# Shaping a nanobody against a DUF7660 protein

Target, a DUF7660 domain-containing protein from Bacteroidota: MGNNTLPEEVTDRKSFVEFCNSLRTEFNADNDSWKNNTLSTFLEALESYANDIQGYYNNNHLGINADIPTWRTFAAILRGASIYE

Starting nanobody: QVQLVESGGGSVQAGGSLRLSCAASGSTKYVQVYGWFRQAPGKEREGVAALVRSVGKTYYANSVKGRFTVSLDNAKNTVYLQMNSLKPEDTALYYCAAVHLLLGSPFEPQNYDYWGQGTQVTVSA

Co-folded model of the target and the binder:
Amino acid sequence: MGNNTLPEEVTDRKSFVEFCNSLRTEFNADNDSWKNNTLSTFLEALESYANDIQGYYNNNHLGINADIPTWRTFAAILRGASIYE
Amino acid sequence: QVQLVESGGGSVQAGGSLRLSCAASGSTKYVQVYGWFRQAPGKEREGVAALVRSVGKTYYANSVKGRFTVSLDNAKNTVYLQMNSLKPEDTALYYCAAVHLLLGSPFEPQNYDYWGQGTQVTVSA
Repeated sequence: MGNNTLPEEVTDRKSFVEFCNSLRTEFNADNDSWKNNTLSTFLEALESYANDIQGYYNNNHLGINADIPTWRTFAAILRGASIYE
Repeated sequence: QVQLVESGGGSVQAGGSLRLSCAASGSTKYVQVYGWFRQAPGKEREGVAALVRSVGKTYYANSVKGRFTVSLDNAKNTVYLQMNSLKPEDTALYYCAAVHLLLGSPFEPQNYDYWGQGTQVTVSA
């Protein structure tokens, strides 16, 4: 049983906690793999990606409404914040 | 920008093995997922295996589970697909793919941004 590492796998609070663990583990092992590897740049990217994510859902044909709060969308926003400019 | 170059394809008899390689270059430190796909003549491209770069978690299509293994050599930025117990049904053009941010299934080709040119695998009865 591996950690939940992809946003599509995150369906409840337990899997969200596991997803957060995977983010922390990744960052601690190689924070240079994150474009946004300071708190300030990460929070800026979090805001920006949260604002833009509906377009990415549409472009990927996922049929997800980003205005409906779900654990999957929270995970996707956190994942995107690591690299979104 | 990520560039991907596959190699290791060839012809082999059923029951045989091949190892495919995918040399990745460019901004590879930002890749979240590497995927292997295949396309047989007259069929749609289908996901075979995927690997999350940072933690090494792997995913396999049911048709190859137990026979294929995806792995990554971080030092060489090279993704491998070890294919064992090959069947004629595995005959296809095999592609390596990469994406910085995967929002959907690791097996859907539309979810990947970077692609190699492919390497042919032919399995004879």

The site combined the target's N-terminal stretch, including T5, L6, E8 and E9, with helical surfaces bearing E26, Y56, Y57, R79 and I83. The nanobody's CDR1 lay near the target's S33 and I83, CDR2 near E9 and E26, and CDR3 reached from L6 to the tyrosines. Numbering is sequential along each chain and follows no antibody scheme.

All structures and binding outcomes here were predicted by computer, and none was measured. Each variant was made from, and compared with, the best design so far, called the parent. Substitutions were always in the binder.

## Contacts across the CDR loops

The predicted effect of Y30Q/K57N/Y59I/S105N on binding was strongly detrimental. In the parent, Y30 lay against the target's S33, K35 and I83, K57 formed a salt bridge with E9, Y59 hydrogen-bonded to T5 and E9, and S105 made a backbone hydrogen bond to E8. The variant could not be placed reliably. Losing aromatic rings and a charge together was a plausible cause, but no single substitution could be blamed.

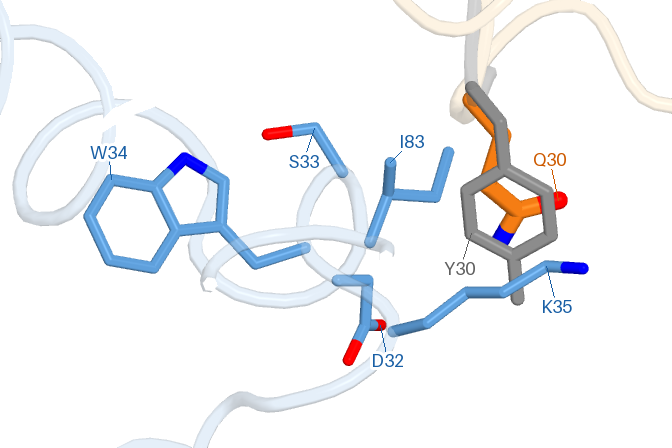
Y30Q beside the target's S33, K35 and I83, with the old side chain gray, the new one orange and target residues blue. These views use one predicted model apiece and draw its polar contacts as dashes; the text goes by what most predictions agree on, which may be fewer bonds.

The K29R/V55L/Q110N/N111T variant's modelled grip was tighter than before, and it became the parent. The longer L55 reached the target's S22 and T25, where valine had touched T5. N110 rested against the target's H61 in place of a hydrogen bond to the N60 backbone, while T111 gained a hydrogen bond to N60. These gains may have outweighed the loss of the binder's K29 salt bridge to D32 and S105 bond to E8, though none was tested alone.

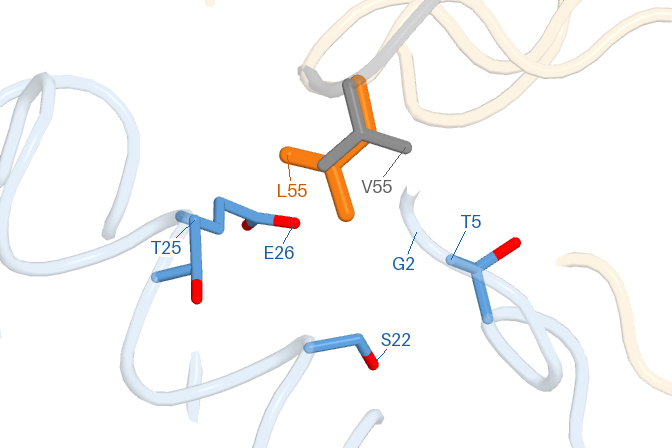
V55L among the target's T5, S22, T25 and E26.

## The CDR3 tip and its neighbours

The thing to know about L103Y was that it greatly weakened the predicted interaction. Leucine had nestled against the target's Y56 and Y57, with a backbone hydrogen bond to R72. Tyrosine touched Y56 and N60, losing both Y57 and that bond. The larger, flatter ring probably could not sit where the branched side chain had.

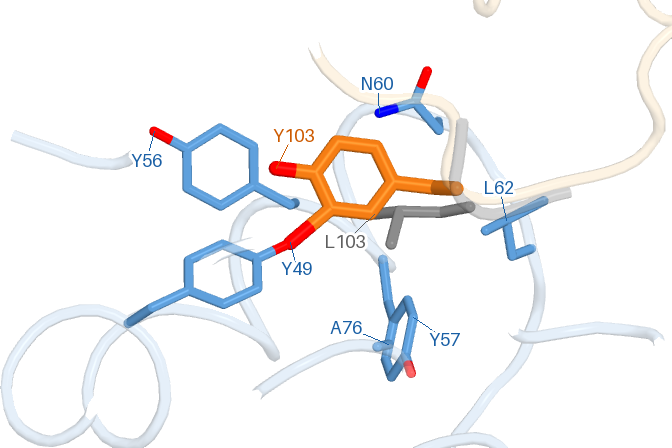
L103Y near the target's Y56, Y57 and N60.

Had the binder taken on Y30P/L102R/G104Y/P106M, the expected result would have been a large loss of binding. The model found no dependable placement. The parent's L102 and P106 had both covered the target's L6, so arginine put a charge at a hydrophobic contact, while methionine removed proline's backbone constraint. Y30P also deleted the ring beside the target's I83, and G104Y added bulk. Any of these could have contributed.

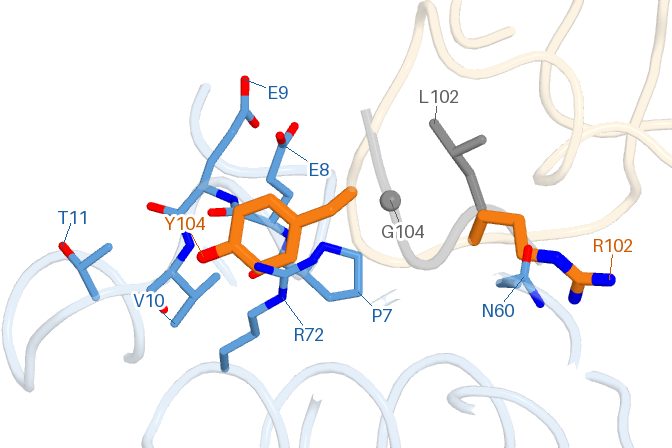
G104Y and L102R, laid onto the parent's pose, near the target's P7, E8, N60 and R72.

The computed effect of L55A/Y59L/G104D/S105R was also strongly detrimental. D104 and R105 made new hydrogen bonds to the target's Y56, and R105 also bonded to N60. However, A55 no longer reached the target's S22 and T25, L59 lost L6 and E9, and the binder's V52 and H100 lost contacts too. The gains at the CDR3 tip apparently did not repay the losses elsewhere.

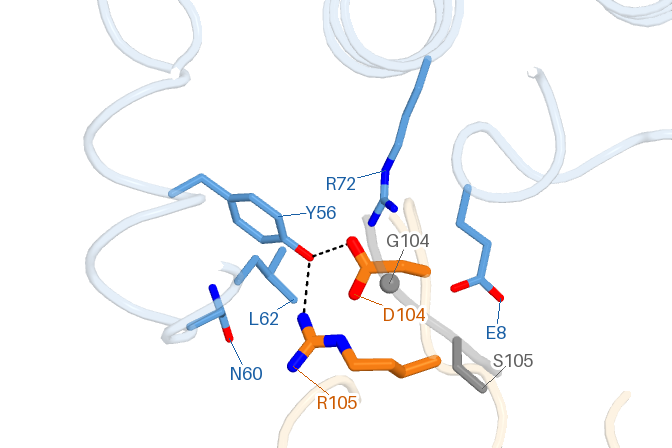
G104D and S105R among the target's E8, Y56, N60, L62 and R72.

The S105E variant's predicted grip was looser than the parent's. Serine had only grazed the target's E8, and glutamate brought a second negative charge close to it. Repulsion was the likely cause.

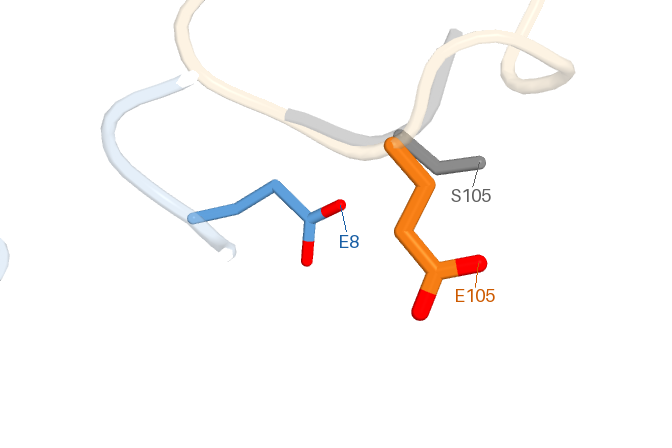
S105E beside the target's E8.

G104R greatly weakened the modelled interaction. Glycine had lightly touched the target's E8, L62 and R72, and the arginine variant had no reliable placement. Pairing with E8 might have seemed possible, but the long, positive side chain may instead have been repelled by R72 or buried without a partner.

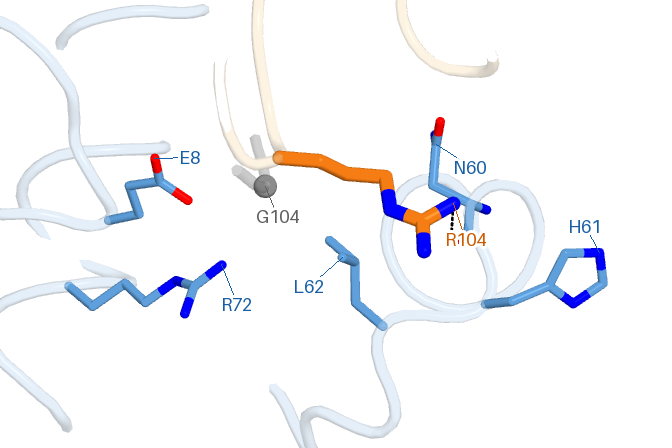
G104R near the target's E8, L62 and R72.

Adopting R29K/V33A/Y59A/G104S would have brought a large predicted loss of binding, and the variant's position on the target was uncertain. The parent's R29, V33 and G104 had made only marginal contacts, whereas Y59 had covered the target's L6 and hydrogen-bonded to E9. That made Y59A the natural suspect, although it was not isolated.

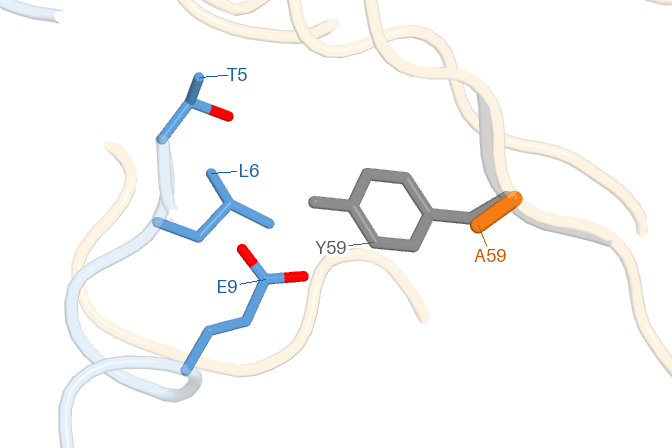
Y59A, laid onto the parent's pose, beside the target's T5, L6 and E9.

The effect of R29G/K57I/S105N/N110R on predicted binding was severely detrimental, again without a trustworthy complex. Isoleucine could not reproduce the K57 salt bridge to the target's E9, and N110R placed a long, charged side chain where asparagine had met the target's H61. Positions 29 and 105 had made little contact, but their part could not be separated out.

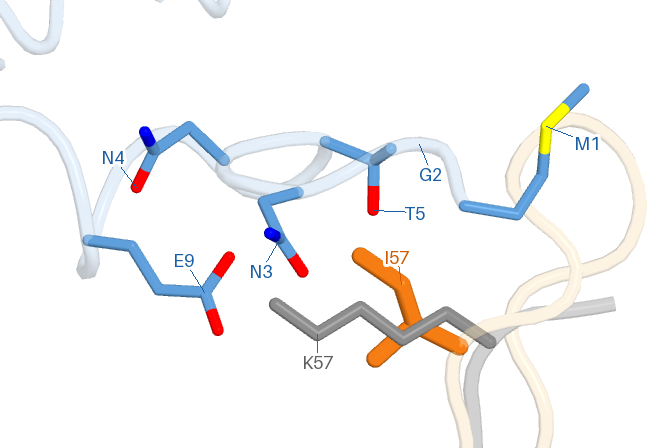
K57I, laid onto the parent's pose, near the target's N3, T5 and E9.

The G104M variant's computed grip was about as tight as before, and the parent was kept. Methionine settled against the target's N60 and L62, while the binder's L103 exchanged Y57 for contacts with P7 and Y49. Gains and losses seemed to cancel. Because a long neutral side chain was tolerated, arginine's difficulty here probably involved more than length.

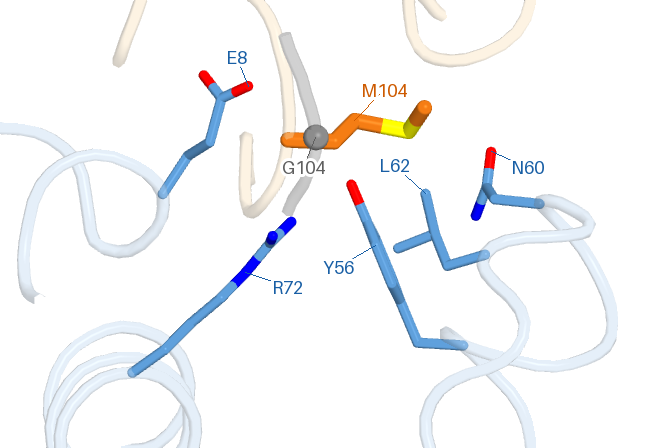
G104M among the target's E8, Y56, N60, L62 and R72.

The thing to know about S105D was that it sharply weakened the predicted interaction. Where serine had brushed the target's E8, aspartate left the model unable to place the binder with confidence. As with glutamate, charge repulsion was a reasonable inference, perhaps worsened because the shorter side chain had less freedom to turn away.

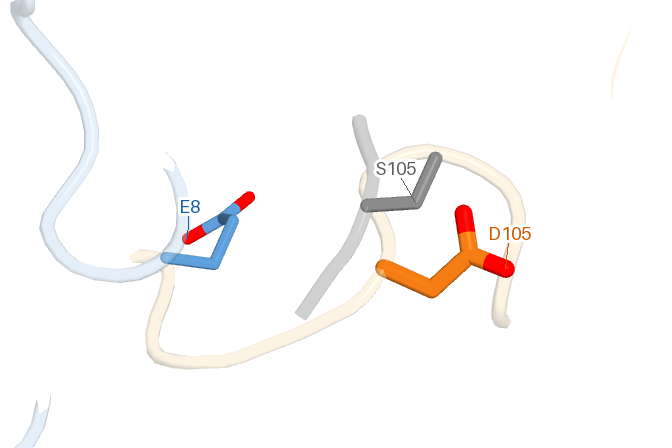
S105D next to the target's E8.

## Around the target's L6, R79 and I83

With L101V, the expected result was an improvement in binding, and this variant became the parent. Leucine had touched the target's Y49, R79, G80 and I83, while valine kept only G80 and I83. The binder's V52 also left L6. Reduced contact did not explain the gain, though a compact side chain may have fitted more comfortably over the target's glycine.

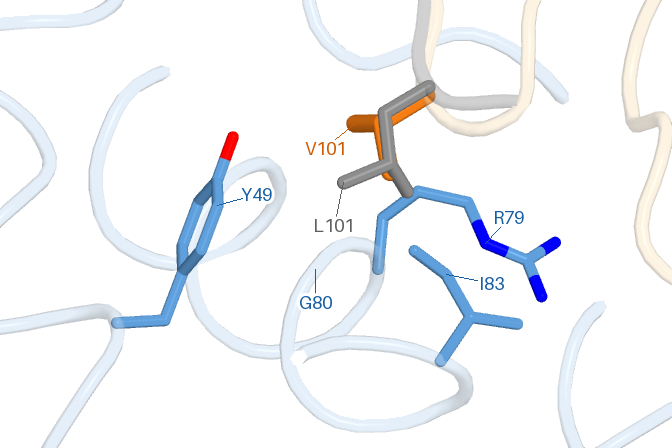
L101V near the target's Y49, R79, G80 and I83.

The predicted effect of V33L was strongly detrimental. Valine had just reached the target's L6, and leucine made no consistent contact. The binder's Q32 gained hydrogen bonds to R79 and S82, but V101 lost G80 and L103 lost its backbone bond to R72. In this parent, the extra bulk may have displaced CDR3.

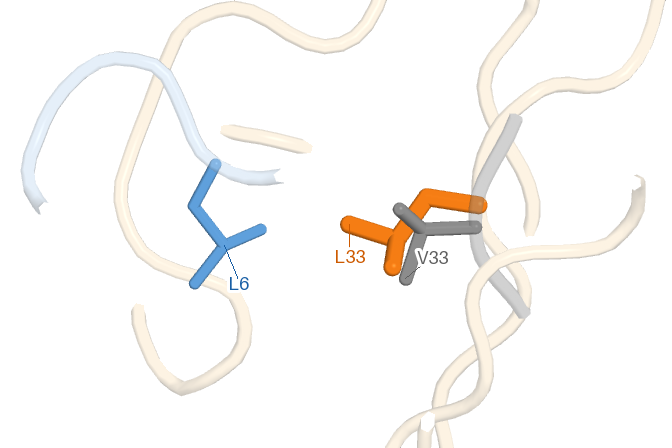
V33L near the target's L6.

The L102P variant's modelled grip was neither clearly tighter nor looser, so the parent stayed. Proline lay against the target's L6 just as leucine had, suggesting that either nonpolar side chain served. Other contacts were traded: the binder's Q32 gained a hydrogen bond to R79 and V52 regained L6, while T111 lost its bond to N60.

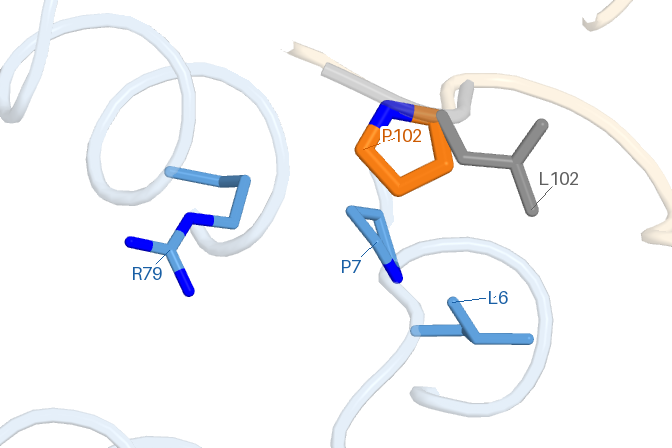
L102P beside the target's L6, P7 and R79.

Y30L/K57H/L102T/S105R greatly weakened the computed interaction and yielded no convincing placement. It removed the Y30 ring from the target's S33, K35 and I83, replaced the lysine paired with E9 by a shorter, mostly neutral histidine, and put a hydroxyl beside L6. Any benefit from arginine near the target's E8 was not enough to compensate.

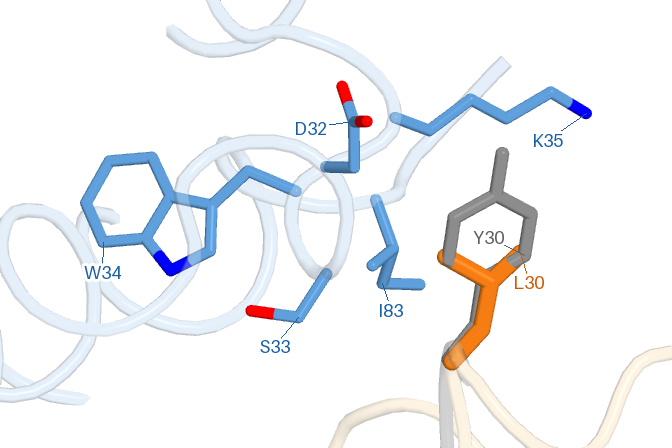
Y30L beside the target's S33, K35 and I83.

Taking on Q32F/V33L/S54A/L102P improved predicted binding, and the variant became the parent. Q32 had hydrogen-bonded to the target's T5 backbone and touched R79, whereas F32 spanned T5, L6, E26 and R79. A54 stayed against the target's E26 without serine's hydrogen bond, P102 kept L6, and L33 only skimmed it. Since V33L alone had been very unfavorable and L102P alone neutral, the gain presumably required Q32F, S54A or an interplay among the substitutions. The broad contact of the new ring was an attractive but unproven explanation.

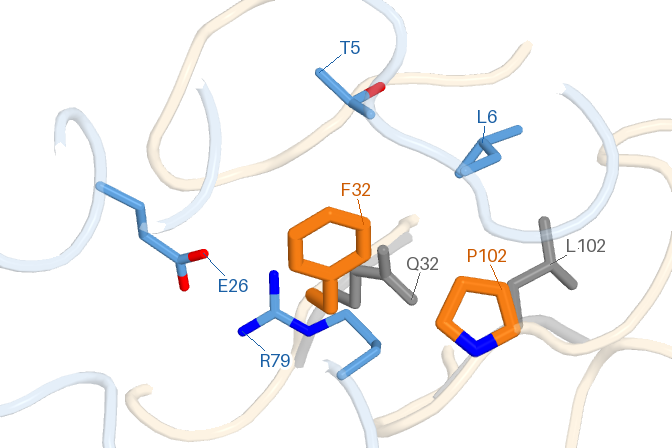
Q32F and L102P around the target's T5, L6, E26 and R79.

The effect of Y30F/L33I/L103F/G104P on modelled binding was strongly detrimental. F30 kept tyrosine's contacts and added the target's W34, I33 met L6, and P104 met L62. F103, however, retained only Y56, losing Y57 and the backbone bond to R72. This echoed L103Y and suggested a poor fit for aromatic rings there, although the neighbouring proline could also have distorted the loop.

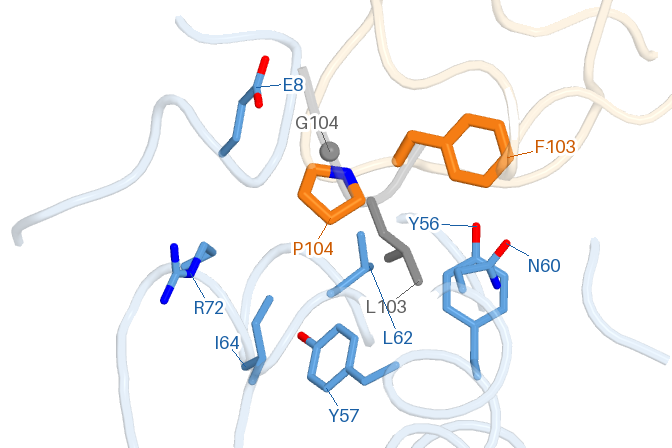
L103F and G104P near the target's Y56, Y57, L62 and R72.

## The interface as a whole

The best design carried K29R/Q32F/V33L/S54A/V55L/L101V/L102P/Q110N/N111T. It was predicted to bind far better than the starting nanobody, with a confidently modelled interface.

Final sequence: QVQLVESGGGSVQAGGSLRLSCAASGSTRYVFLYGWFRQAPGKEREGVAALVRALGKTYYANSVKGRFTVSLDNAKNTVYLQMNSLKPEDTALYYCAAVHVPLGSPFEPNTYDYWGQGTQVTVSA

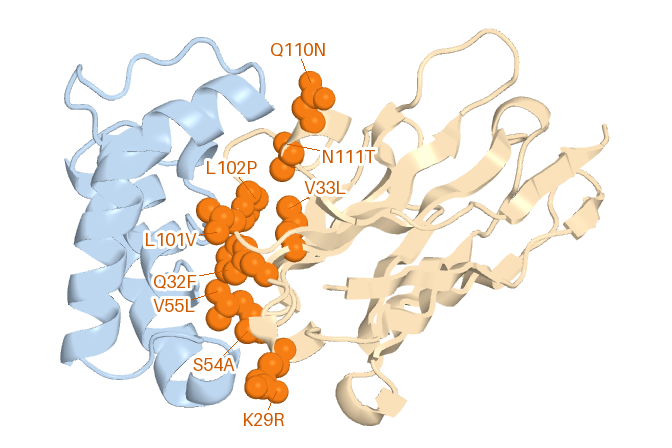
The final complex, with the target pale blue, the binder pale orange and side chains that differ from the start shown as orange spheres.

The predictions favored nonpolar cover for the target's L6, supplied by the binder's F32, Y59, P106 and either proline or leucine at 102. They favored a compact valine at 101 over the target's G80 and I83, and leucine at 103 against Y56 and Y57, with its backbone bonded to R72. The binder's Y30 and H100 completed the cover of I83, while A54 and L55 lay against E26.

Acidic target residues were met by complementary partners: the binder's K57 and Y59 at E9, and R53 at D30. Every variant that replaced Y30, K57 or Y59 had much weaker predicted binding, though always alongside other substitutions.

The clearest things to avoid, by these predictions, were an acidic residue at binder position 105 beside the target's E8, arginine at 104, tyrosine and probably phenylalanine at 103, and leucine at 33 without accompanying changes. Overall, the model favored well-fitted nonpolar side chains and matched charges over simply adding contacts.